Student: What surface does this nanobody cover on its target, a Pentapetalae protein containing a serine-threonine/tyrosine kinase catalytic domain? Both chains are numbered sequentially, without an antibody scheme.

Target: MTDVYSYGIVLIETFTKKKPTSDIFDGEFTMRRWVFESFPNTITQIVDIDLVNRVEENVQAKESFFKSIMGLALECTEELPEERPNMKDVLIRLKKIRNEYFKSIS

Starting nanobody: QVQLVESGGGLVRTGGSLRLSCAASGSPYSYGFQKWYRQAPGLQREWIATIIFDDSSNYASSVEGRFTGSRENEETVYLYLNNLEPEDTAVYYCEVYQNPGRGRYWGQGTQVTVSS

Tutor: It covers several helices and adjoining loops, with an aromatic patch at target F36 and F39 and an acidic stretch at E75, E78, E82 and E83. All structures and binding effects here are computed predictions, not experimental measurements.

Student: The first trial mutates the binder's CDR2 with N58L. What happens?

Tutor: It ranks far lower. N58 hydrogen-bonds to the backbone of target E83 and rests against P85, while the variant has no reliable pose. Leucine's side chain cannot make that bond, which may explain the drop.

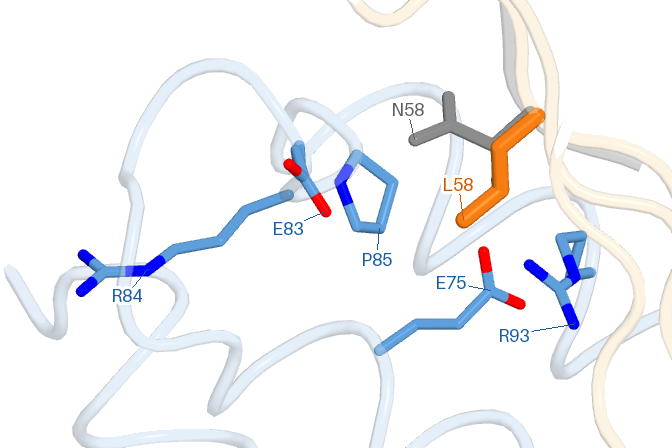
N58L overlaid on the earlier pose near E75, E83 and P85, with the old side chain gray, the new one orange and target residues blue. The close-ups each come from a single predicted structure, whose polar contacts are dashed; some don't hold up in repeat predictions, and the text doesn't count them.

Student: What about Y29I+S56R?

Tutor: The pair ranks lower, and its placement is uncertain. In the starting design, Y29 in CDR1 grazes target F39, and S56 in CDR2 grazes target R93. Two arginines might repel, but either mutation could be responsible.

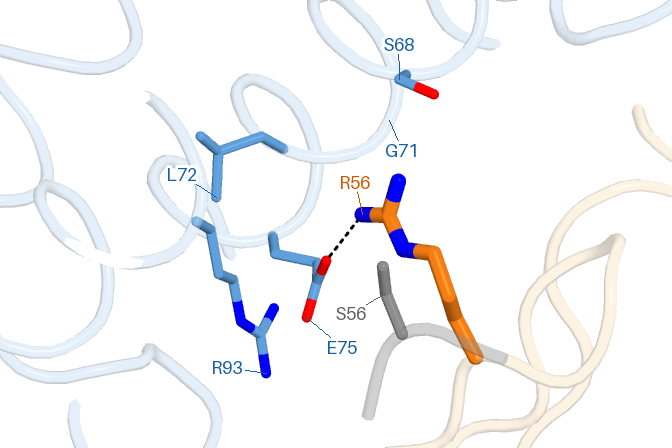
S56R with target S68, L72, E75 and R93.

Student: And I52K, in CDR2?

Tutor: That ranks much lower. I52 lies against target E75, so a positive charge sounds suitable, yet no dependable pose emerges. Lysine may be too long for the space.

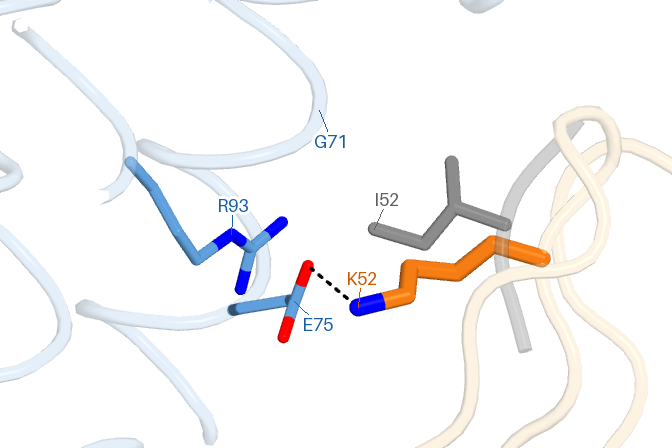
I52K with target G71, E75 and R93.

Student: How does I52N compare?

Tutor: It ranks higher and becomes the current lead. Where isoleucine only leans on target E75, asparagine hydrogen-bonds to it, and also nestles against G71 and bonds to its backbone. A compact amide seems to suit these polar partners.

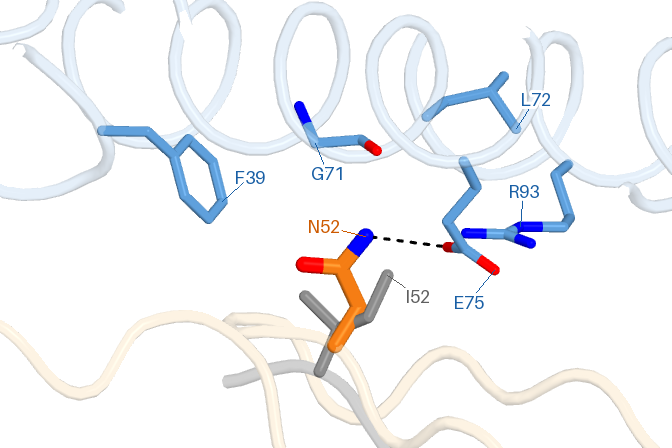
I52N with target F39, G71, E75 and R93.

Student: What does Q98Y do in CDR3?

Tutor: It ranks far below the current lead. Q98 only brushes target F36, and the tyrosine variant cannot be placed with confidence. So slight a contact does not explain the loss.

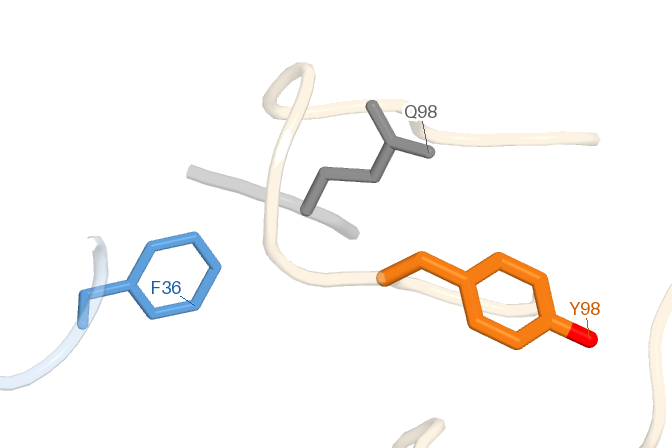
Q98Y beside target F36.

Student: And K35Y in CDR1?

Tutor: The design ranks much lower, with no trustworthy pose. K35 forms salt bridges with target E78 and E83. Neutral tyrosine cannot balance those charges, the likely cost.

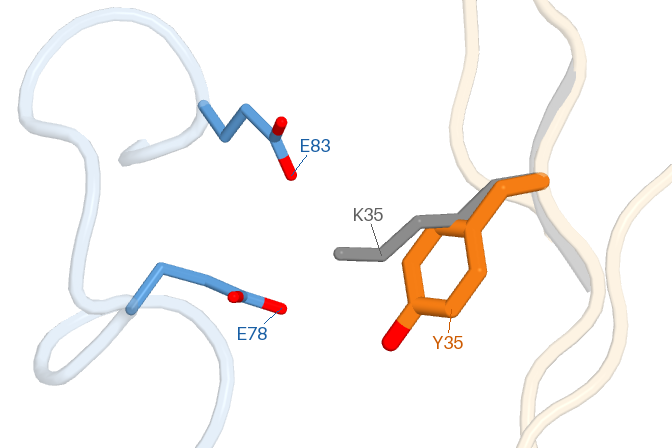
K35Y overlaid on the earlier pose, with target E78 and E83.

Student: How does Y29T+Y97K fare?

Tutor: Far lower, with the binding mode unresolved. In the current lead, Y29 touches target N41 and shares a backbone hydrogen bond with it, while Y97 in CDR3 lies against target F36. Losing that aromatic pairing could matter, but the two effects cannot be separated.

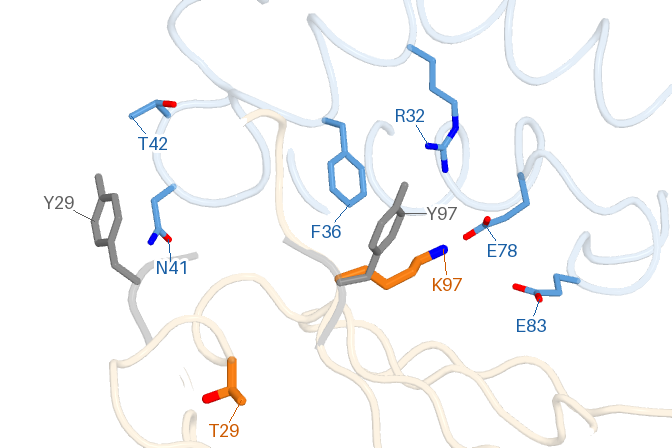
Y29T+Y97K overlaid on the earlier pose, with target F36, N41, E78 and E83.

Student: What about G32F in CDR1?

Tutor: It ranks far lower too. G32 skims target F39 and P40, and with phenylalanine the pose is unclear. A ring may crowd the interface or disturb a loop shape that glycine allows.

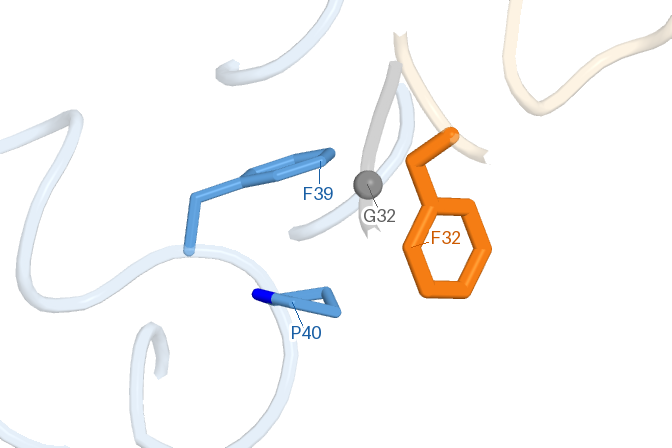
G32F with target F39 and P40.

Student: And T50K in CDR2?

Tutor: This variant ranks much lower and lacks a convincing pose. T50 makes only glancing contact with target E75. Perhaps a long side chain does not fit, despite the complementary charge.

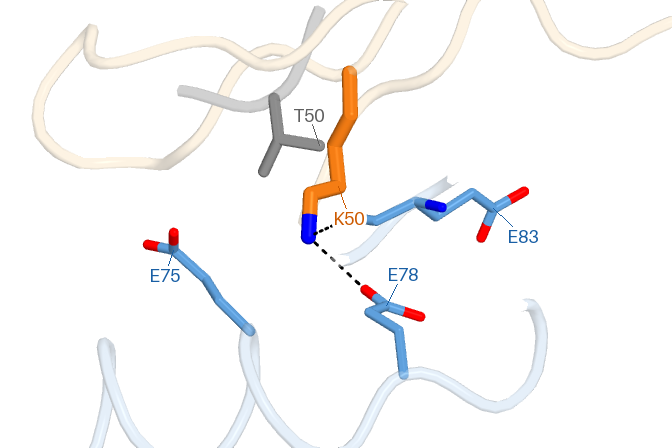
T50K with target E75, E78 and E83.

Student: What comes of N52Y?

Tutor: A far lower rank, and no reliable placement. Tyrosine replaces the amide that bonds to target E75 and the G71 backbone. Considering isoleucine and lysine as well, this position appears to favor something both small and polar.

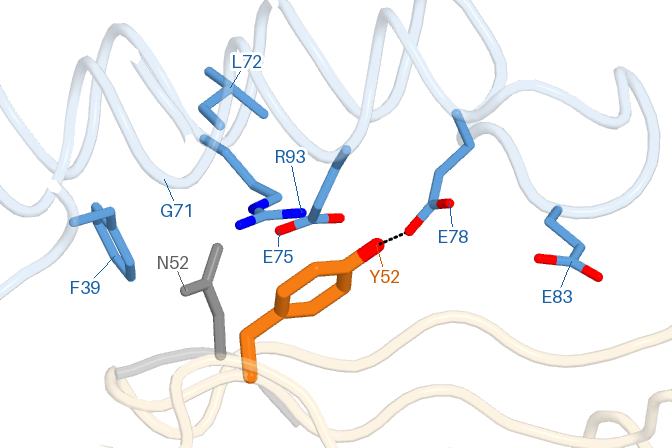
N52Y with target F39, G71, E75 and R93.

Student: How about Y29R+S56T?

Tutor: Together they rank lower. In the current lead, Y29 contacts target N41 and S56 hydrogen-bonds to target R93. Threonine keeps a hydroxyl, but the variant's pose is too uncertain to show whether the bond survives, and neither mutation can be singled out.

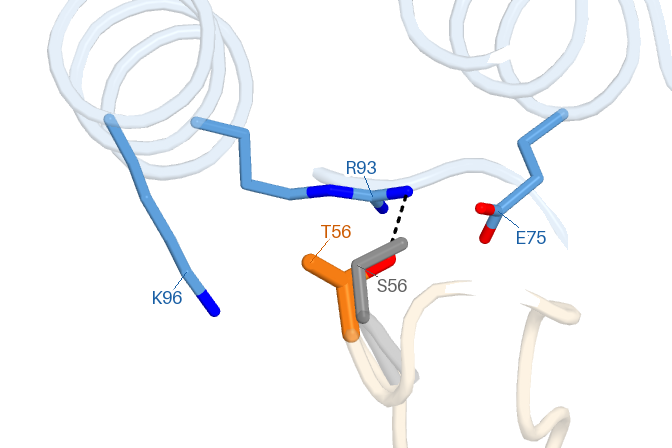
S56T with target E75, R93 and K96.

Student: And N58H?

Tutor: It ranks higher, giving a new current lead that carries I52N+N58H. Histidine keeps asparagine's bond to the target E83 backbone and its contact with P85, and also presses against and hydrogen-bonds to E75. Binder F53 loses contact with target P40. The polar ring plausibly bridges two partners, which leucine's side chain cannot do through hydrogen bonds.

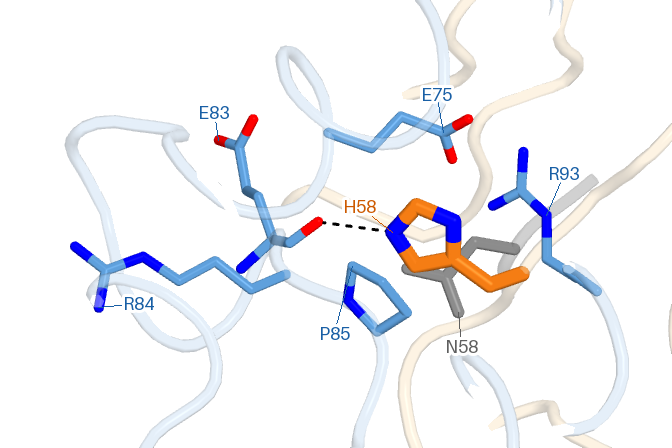
N58H with target E75, E83, P85 and R93.

Student: What does Q34T+G103E do?

Tutor: The pair ranks higher and joins the current lead. Neither position, in CDR1 and CDR3 respectively, steadily touches the target before or after. Elsewhere, binder N99 gains hydrogen bonds to the backbones of target F36 and F39, while P100 loses contact with F36 and R102 comes near the like-charged target R33. An indirect adjustment of CDR3 is plausible, but neither mutation can take the credit alone.

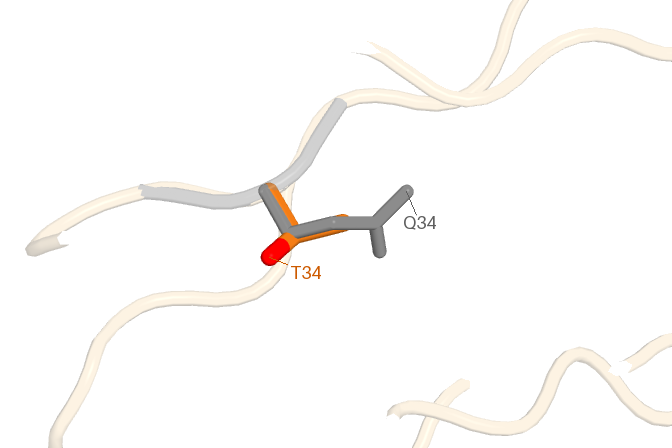
Q34T, with no target residue close enough to be drawn.

Student: How does G32I fare?

Tutor: It ranks lower. Isoleucine sits against target F36 and F39, where glycine only skims F39 and P40. Binder Y37 gains a hydrogen bond to target E83, N52 gains packing against E75, and P100 regains F36. However, binder F33 loses F39, and N99 loses both backbone bonds. The added bulk seems to displace more useful contacts.

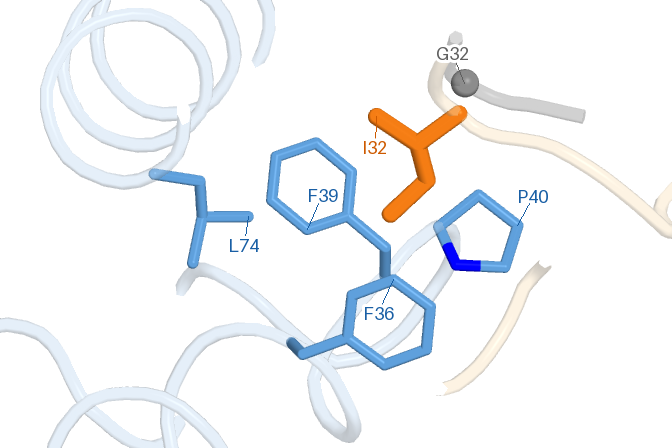
G32I with target F36, F39, P40 and L74.

Student: And Y29N+N99S?

Tutor: It ranks about level, so the current lead stays. Y29 has no steady contact in this design, and N29 just grazes target N41. S99 brushes target F36 through F39 without asparagine's backbone bonds, and binder R102 loses its salt bridge to target E37. The contacts do not explain the tie, though they caution against calling N99's bonds essential.

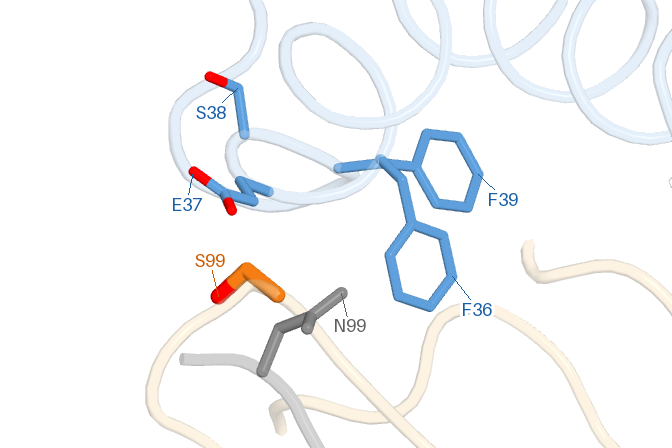
N99S with target F36, E37, S38 and F39.

Student: What about G32Y?

Tutor: It ranks far lower, although tyrosine lies against target F39 and P40, which glycine hardly reaches. Those contacts alone do not account for the drop. All three replacements here rank below glycine, the aromatic ones most, suggesting a need for smallness or backbone flexibility.

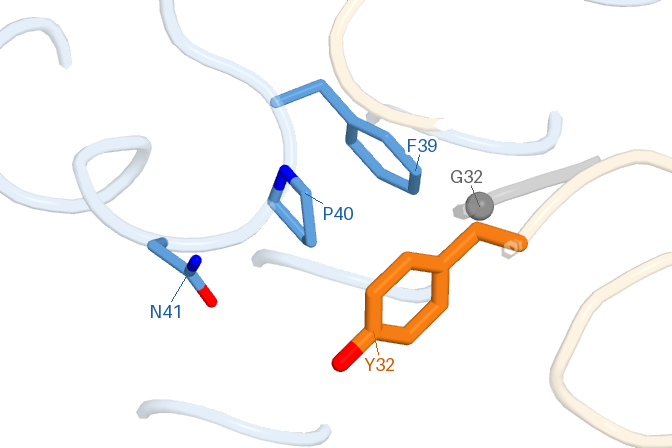
G32Y with target F39, P40 and N41.

Student: Which design is best overall?

Tutor: The one carrying Q34T+I52N+N58H+G103E. It ranks far higher than the start, and its predicted interface is moderately confident.

Final nanobody: QVQLVESGGGLVRTGGSLRLSCAASGSPYSYGFTKWYRQAPGLQREWIATINFDDSSHYASSVEGRFTGSRENEETVYLYLNNLEPEDTAVYYCEVYQNPGRERYWGQGTQVTVSS

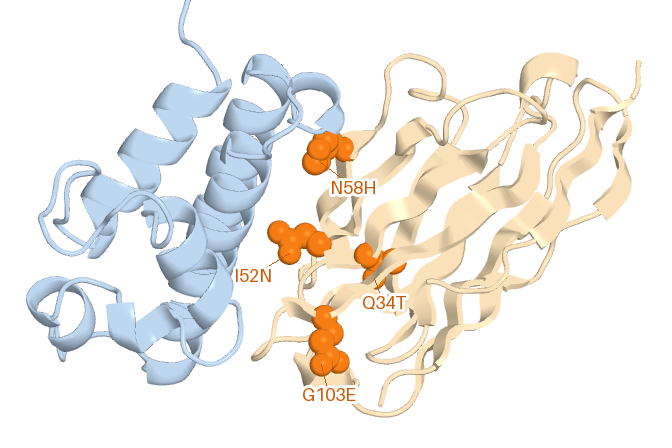
The whole final complex, with the target pale blue, the binder pale orange and side chains differing from the start as orange spheres.

Student: So what does this target want from a binder?

Tutor: The predictions favor a precise polar fit to its acidic stretch. Binder K35 supplies a positive charge for target E78 and E83. A compact amide at binder 52 and a histidine at 58 both hydrogen-bond to target E75, with H58 also reaching the E83 backbone.

Around them, the binder's aromatics provide packing: F33 and F53 against target F39, Y97 against F36, and framework W47 against E82 and E83. Binder D54, S56 and R102 add polar links to target S68, R93 and E37, respectively. None of these supporting residues is tested alone, and T34 and E103 are supported only as a pair.

The predictions argue against enlarging binder G32, placing tyrosine at 35, 52 or 98, or using leucine at 58. They also disfavor lysine at 50 or 52, even with a target glutamate nearby.